The starting design was a 72-residue helical minibinder, aimed at an archaeal MarR family transcriptional regulator, or possibly one domain of it.

Target sequence: MIYKIFLIDADNGISLLEVTFKAFKESKSTVQDEILAAFFNAVNIMIDKVQEAMAKGRRMNEMTRVLESEESTIIIYYHPLSRVLFSSISDADDDTEKIKVSINKIGNRFWKKHKGDLKVYRTTTEKNRFDAFKAEIENLSLGGRIAEIFPKILIIKSVLEKILSMGMINELEFKVALKCNGQNSPLKISRICDISKTEINDVLKKLEQLDIIRF

Starting design: NRLFVKVNVLGNLFESIFKDSPSESLYKRFFKELKELLKEAKDDPEIRKEVIEILKDVEKEYKKFKKKKKKS

Co-folded model of the target and the binder:
């Protein structure tokens, strides 16, 4: 699930708009600290490049940064025409490519609808009314759910038991497959099975390659 | 001004992410970044004022966080 989407003016680092779909949990603080530091550094580097290019009479090209951790993914998209950073924070098991597509559509829609409002904001320093764009962000991201993955088992338990007995999968992989009910995200399954993000991804990939599950 | 941009980004991260998921390590990180910005802005009173305002807000939230930890 996408937790937050926010728009940062690359000219001054001020937040133009923020949409929150899900609050973070305190129990994930170490992961949040490292990804927050990476996000702060990435935004500053991208803004430094924009300002350096402008000083030389040039425009910085479109750029996307993907910052991954055990629990979360941050995507930072620079939209050259608007000079706005479009960023998302999501669960680490969301489909990153679907998030990138959604953010790109959000950036293009924002420019199309609000380029005039953005010009007024930048010339007057007056707070603007980007709040109406929250609904567009919600629609283009399906309320933060556009990239969720819910693996689903394709075979009945008795067939899965035979596959286990043949040694094609181990006991952990069997337990994981039973949790693939179409309602559990990969991260939820990893917590139930007490395994890492890397381990759950490897297991789910193997199960998919064996045609035991689909995404 | 590059320092002005850094201050705004750090302030945005505090308001949008940090207040939603506070931790001891995250408070220590924000204090570190704010102190570095204060040093970089030694000759800029307007930027120093902005950094001090954010620092006061972070300290206020840290005191609330420490209170909650003692009660639980």

Binder helix 1 made most of the contacts. Its V9, L10, L13 and I17 lay against a hydrophobic surface that included target L36, F39, F40 and V43. Binder N8 and N12 hydrogen-bonded to the backbone of a target loop, binder D20 formed a salt bridge with target K4, and binder helix 2 rested on target D33, L36, A37 and F40.

All structures were modelled, and every statement about binding rests on a prediction, with nothing measured. Each variant was compared with the parent sequence, the best design up to that point.

## Variant 1

V9Q replaced a valine touching target G13, F40 and V43, while L26K and F30W changed residues beside target L36. Predicted affinity decreased sharply, and no reliable binding mode emerged. Putting polar groups at hydrophobic contacts was a plausible cause.

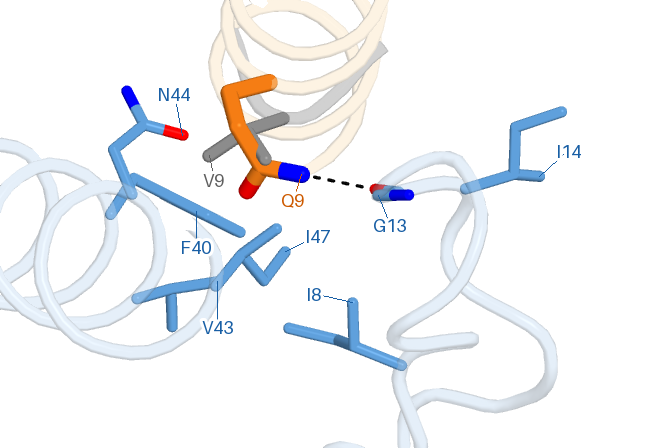
V9Q near target G13, F40 and V43, with the old side chain gray, the new one orange and target residues blue. Throughout, dashed lines are the polar contacts of just the one model drawn; some don't hold up in repeat predictions, and the text doesn't count them.

## Variant 2

R2K changed a contact with target D48, L26E one with target D33 and L36, and F65L a residue off the interface. Predicted affinity decreased. K2 still reached target D48, but E26 lost target L36 and sat close to target D33, where like charges probably repelled.

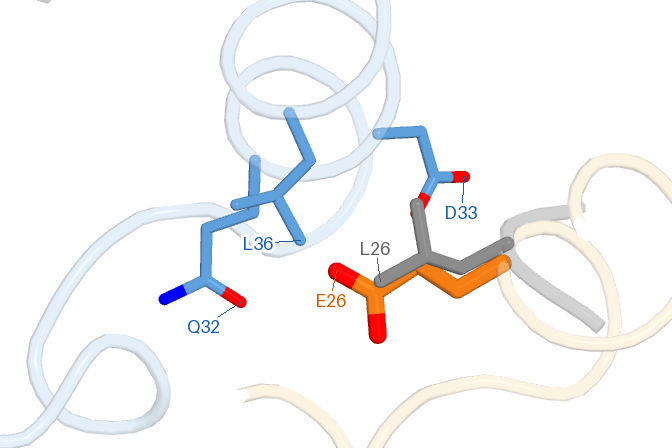
L26E beside target Q32, D33 and L36.

## Variant 3

N12L and S16D altered residues hydrogen-bonded to target G13 and K4, respectively; P22F replaced a proline without steady target contact. A large decrease in predicted affinity followed, with no dependable pose. Leucine's side chain cannot hydrogen-bond to a backbone, which may have contributed.

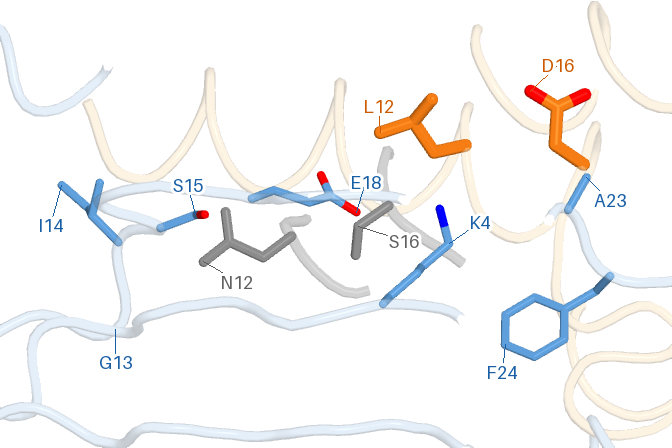
N12L and S16D laid onto the parent's pose, near target K4, G13 and S15.

## Variant 4

L10A shortened a side chain against target F40, L13F changed one against target L36, F39 and F40, and R29M one against target A37. Predicted affinity increased, and all three edits were carried forward.

A10 and F13 both touched target F40, F13 kept target L36, and M29 kept target A37. Binder I17 gained target F6 but lost target I89, binder R2 lost target D48, and binder S23 gained a hydrogen bond to target D33. An aromatic ring beside a small alanine may have fitted this surface better, though no edit was tested alone.

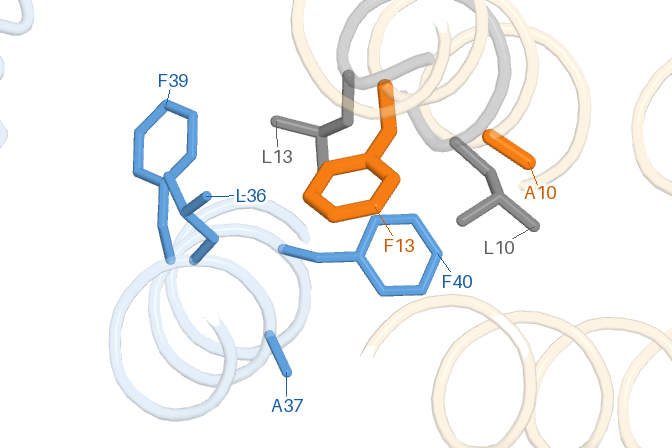
L13F and L10A against target L36, A37, F39 and F40.

## Variant 5

I17Y replaced a contact with target F6 and L36, S21W one with target F24, and S25K a hydrogen bond to target D33. Predicted affinity fell steeply, and the binder could not be placed reliably. The large rings may have crowded the interface.

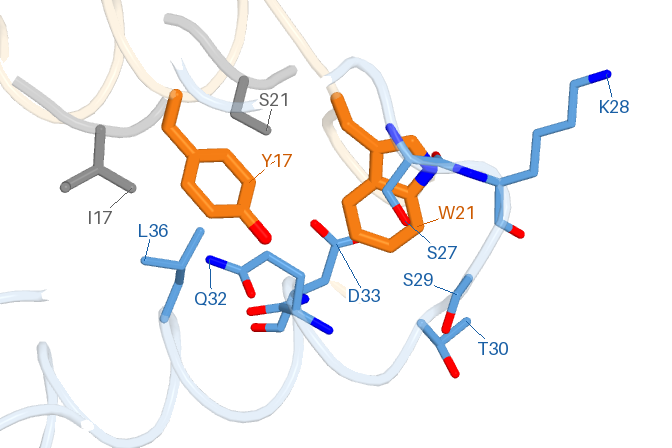
I17Y and S21W laid onto the parent's pose, near target T30, Q32, D33 and L36.

## Variant 6

R2Q removed an arginine then paired with target E52. V9K changed the contact with target G13, F40, V43 and N44, and L26A that with target D33 and L36. The result was much lower predicted affinity and no trustworthy pose. Burying lysine's charge at position 9 was probably costly, on top of the lost salt bridge and shortened leucine.

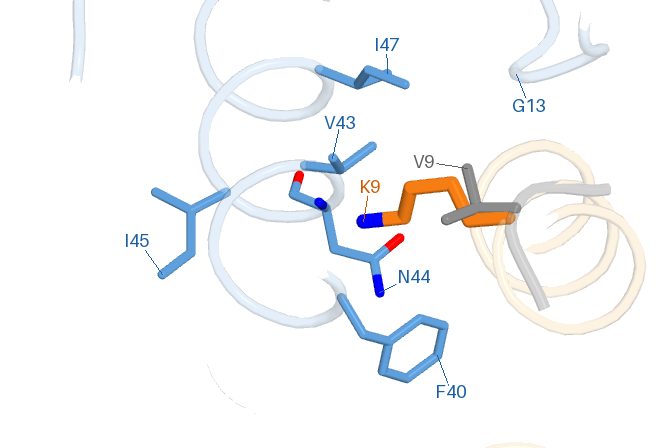
V9K laid onto the parent's pose, near target F40, V43, N44 and I47.

## Variant 7

V9F changed the same valine, against target G13, F40, V43 and N44. S25Y replaced the serine bonded to target D33, and K39E lay off the interface. Predicted affinity increased, and this became the parent sequence.

F9 kept valine's partners, added target I8 and I47, and formed a backbone-to-backbone hydrogen bond with target G13. Y25 lay against target D33 and E34, while E39 made no steady contact. Binder R2 gained a salt bridge with target D48, and binder F13 lost target L36. The phenyl ring probably filled space that valine had left open, although tyrosine may have shared the credit.

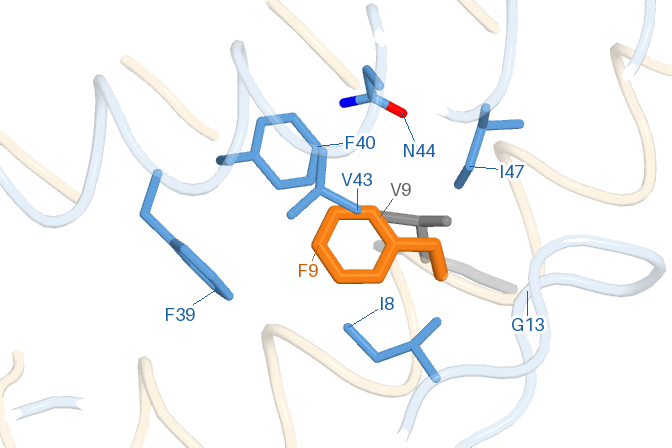
V9F among target I8, G13, F40, V43, N44 and I47.

## Variant 8

N12S shortened the asparagine that bonded to target G13 and touched target I14 and S15. V7L and P22I changed residues without steady target contacts. Predicted affinity decreased greatly, leaving no credible pose. Serine may have been too short to reach the loop backbone, though the other edits could have disturbed the binder's fold.

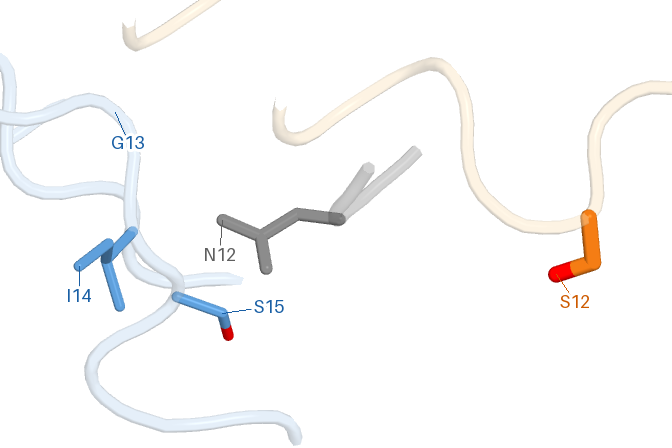
N12S laid onto the parent's pose, beside target G13, I14 and S15.

## Variant 9

K6H and D20M replaced residues salt-bridged to target D48 and K4, respectively, and Y25N replaced the ring against target D33 and E34. Predicted affinity went down.

H6 hydrogen-bonded to target N44 and D48, M20 touched target K4, F24 and Q32, and N25 only grazed target D33. The new contacts apparently did not make up for the lost charge pairs, the lost ring and binder N12's lost bond to target G13.

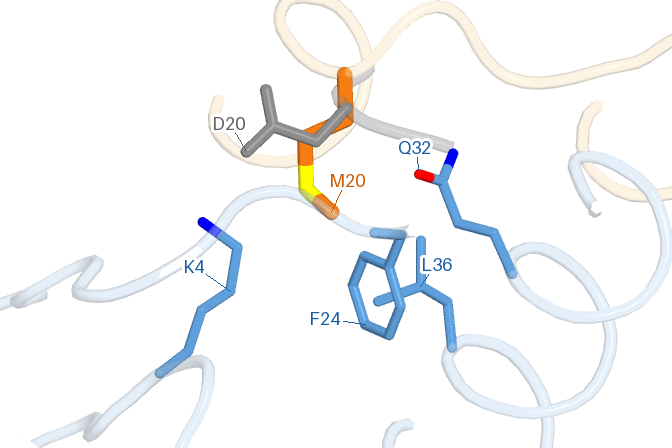
D20M near target K4, F24, Q32 and L36.

## Variant 10

F9L replaced the ring spanning target I8, G13, F40, V43, N44 and I47, while A10V and E33A changed neighbours of target F40. The decrease in predicted affinity was large.

L9 retained only target G13, N44 and I47. V10 still touched target F40, but A33 did not, and binder V5 lost contacts too. Leucine seemed unable to cover the phenylalanine's footprint.

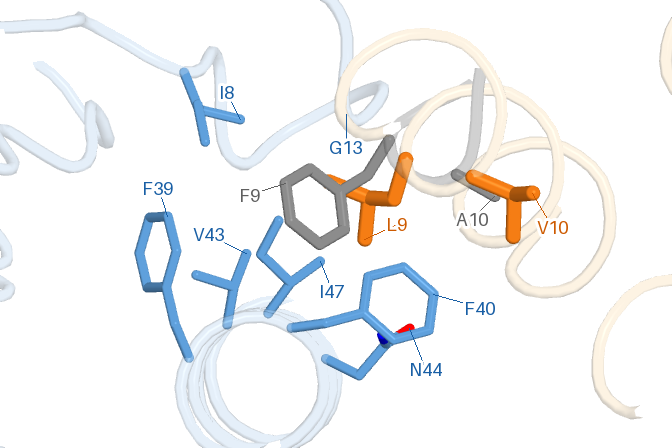
F9L and A10V near target G13, F40, V43 and I47.

## Variant 11

F9P changed that same broad contact, Y25K the one with target D33 and E34, and F30L one with target F40. Predicted affinity dropped heavily, and the model found no convincing placement. Besides removing the aromatic ring, proline probably distorted binder helix 1.

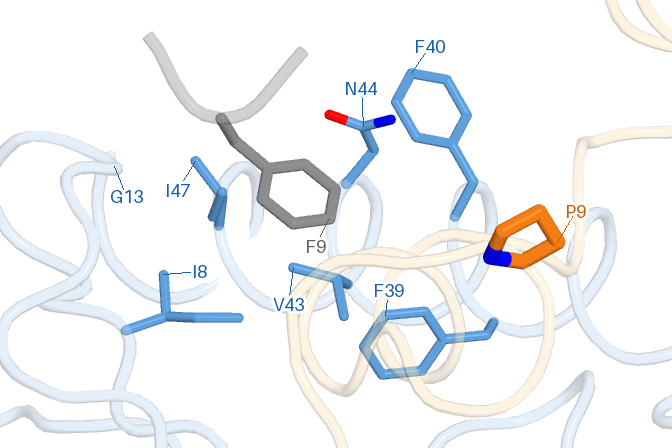
F9P laid onto the parent's pose, near target G13, F40 and V43.

## Variant 12

S16N changed a residue in light contact with target K4 and E18. Y25K and F30V removed the rings against target D33 and E34 and against target F40. Predicted affinity was far lower.

N16 brushed target S15 and E18, V30 had no steady partner, and K25 touched target T30 instead of pairing with the acids. With binder N12's bond to target G13 also gone, the interface appeared to have loosened broadly.

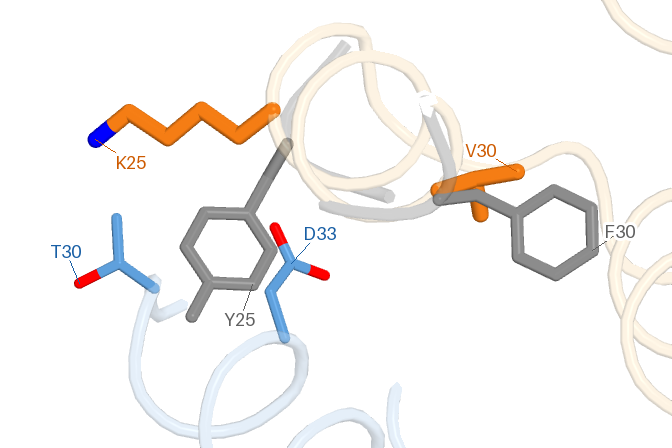
Y25K and F30V near target T30 and D33, with the parent laid onto the new pose.

## Variant 13

N1G replaced a residue grazing target Q51, Y25F removed the hydroxyl from the ring beside target D33 and E34, and E33D shortened a contact with target F40. Predicted affinity decreased substantially.

The binder shifted, and none of the new residues held a steady contact. Tyrosine's hydroxyl may have suited the acidic patch, but the contacts did not explain so large an effect.

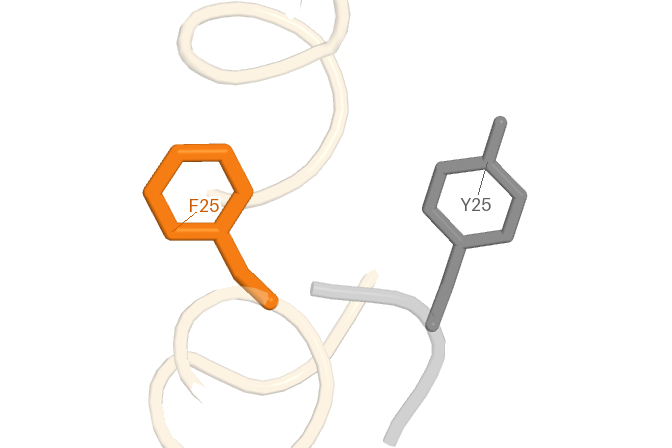
Y25F with the parent laid onto the new pose and no target residue close enough to draw.

## Variant 14

F9L, F13M and Y25I replaced the rings centred on target V43, on target F39 and F40, and on target D33 and E34, respectively. Predicted affinity fell far below the parent's.

M13 kept its partners, but L9 lost target I8, G13 and F40, and I25 touched target T30 instead. Hydrophobicity alone seemed insufficient without the rings' size and shape.

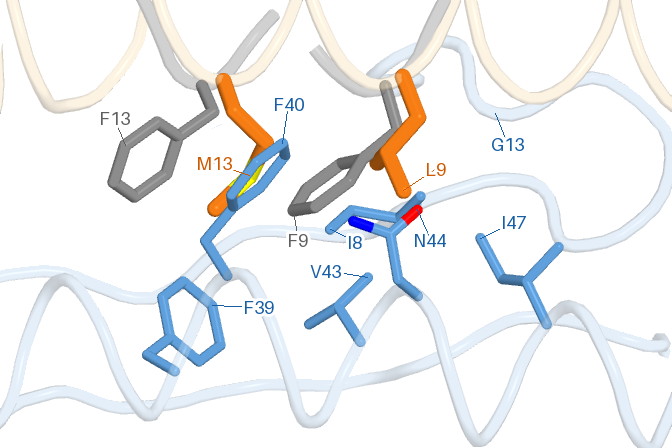
F9L and F13M near target F39, F40, V43 and I47.

## Variant 15

S21G changed a contact with target F24, L26A one with target D33 and L36, and F30H one with target F40. This brought a steep decrease in predicted affinity.

All three positions lost steady contact, and binder I17 and D20 lost target F39 and F24. The smaller or more polar residues probably left helix 2 and the preceding loop poorly supported.

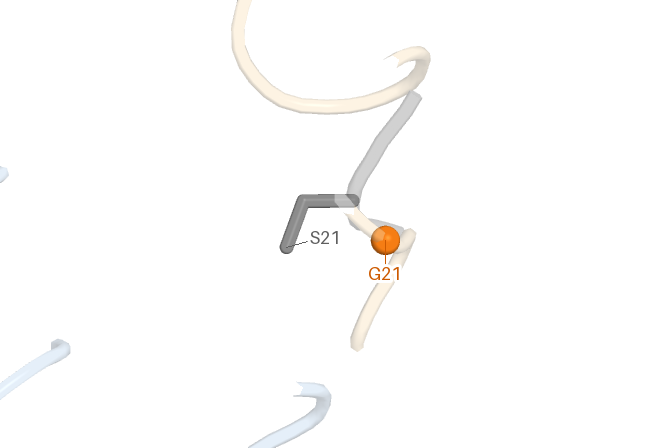
S21G with the parent laid onto the new pose and no target residue near enough to draw.

## Variant 16

F4A trimmed a residue brushing target N12, F9V restored the starting valine at the broad contact around target V43, and I17L changed the contact with target F6, L36 and F39. Predicted affinity decreased by a wide margin.

The pose moved, A4 had no steady partner, and V9 and L17 only skimmed target I47 and L36. Valine had held its place in earlier parents, so the accompanying edits probably mattered too.

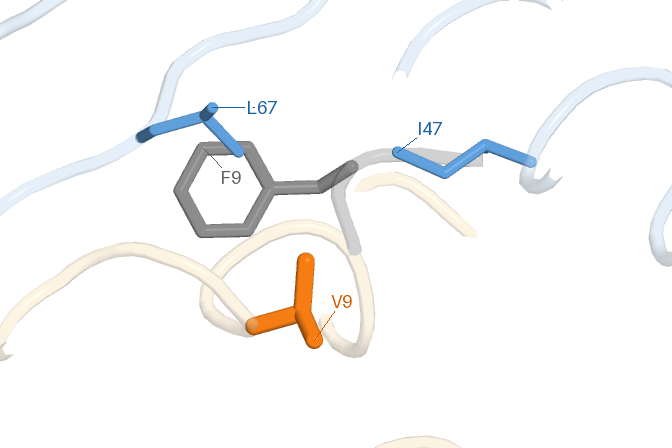
F9V near target I47 and L67, with the parent laid onto the new pose.

## Variant 17

F4L changed the light contact with target N12, K6T the salt bridge with target D48, and F13M the contact with target F39 and F40. A large loss of predicted affinity resulted.

M13 kept both partners, but L4 had none and T6 only grazed target N44. Binder N8 and N12 lost contacts with the target loop. The missing salt bridge and weaker loop contacts were likely contributors.

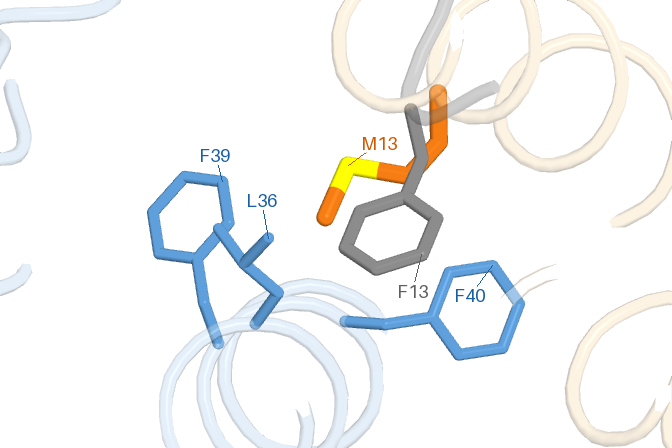
F13M beside target L36, F39 and F40.

## Variant 18

V5Y enlarged a residue set among target D11, N12, I47 and Q51. S23T changed a hydrogen-bond partner of target D33, and E33R reversed a charge beside target F40. Predicted affinity decreased sharply, and the pose was unresolved. Tyrosine may have been too bulky for valine's space.

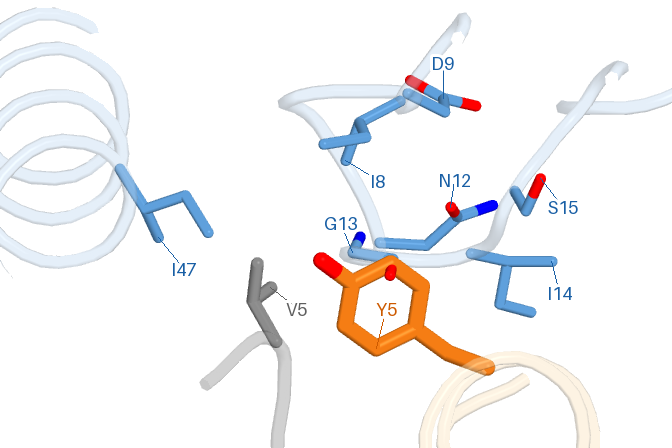
V5Y laid onto the parent's pose, near target I8, N12, G13 and I47.

## What the predictions favored

Variant 7 was the best design overall, with a confidently modelled interface and much higher predicted affinity than the start. It carried V9F, L10A, L13F, S25Y, R29M and K39E.

Final design: NRLFVKVNFAGNFFESIFKDSPSEYLYKMFFKELKELLEEAKDDPEIRKEVIEILKDVEKEYKKFKKKKKKS

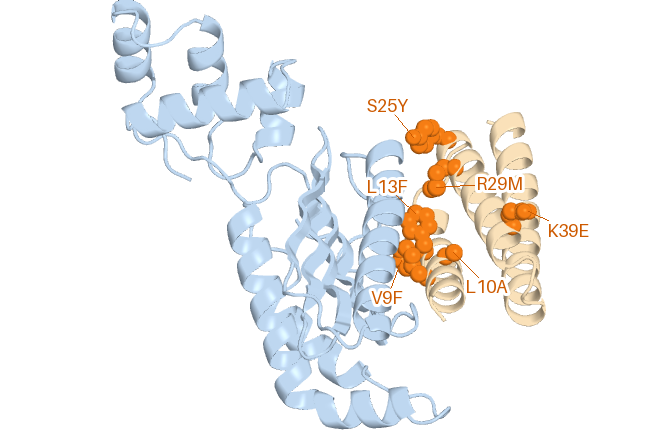
The final complex, with the target pale blue, the binder pale orange and side chains that differ from the start as orange spheres.

Because edits always came in groups, these preferences were inferences. The predictions favored a hydrophobic centre on binder helix 1: phenylalanine at 9 spanning target I8, F40, V43 and I47, a small residue at 10, phenylalanine at 13 against target F39 and F40, and isoleucine at 17. On helix 2 they favored tyrosine at 25 beside target D33 and E34, with hydrophobic L26, M29 and F30 covering target L36, A37 and F40.

Around that centre, they favored a compact valine at binder position 5, asparagine at 12 for the target loop backbone, positive residues at 2 and 6 facing target D48, and aspartate at 20 facing target K4. They disfavored polar, charged or helix-breaking residues at 9, an acid at 26 beside target D33, added bulk at 5, 17 and 21, and replacement of the aromatic rings at 9, 13, 25 and 30.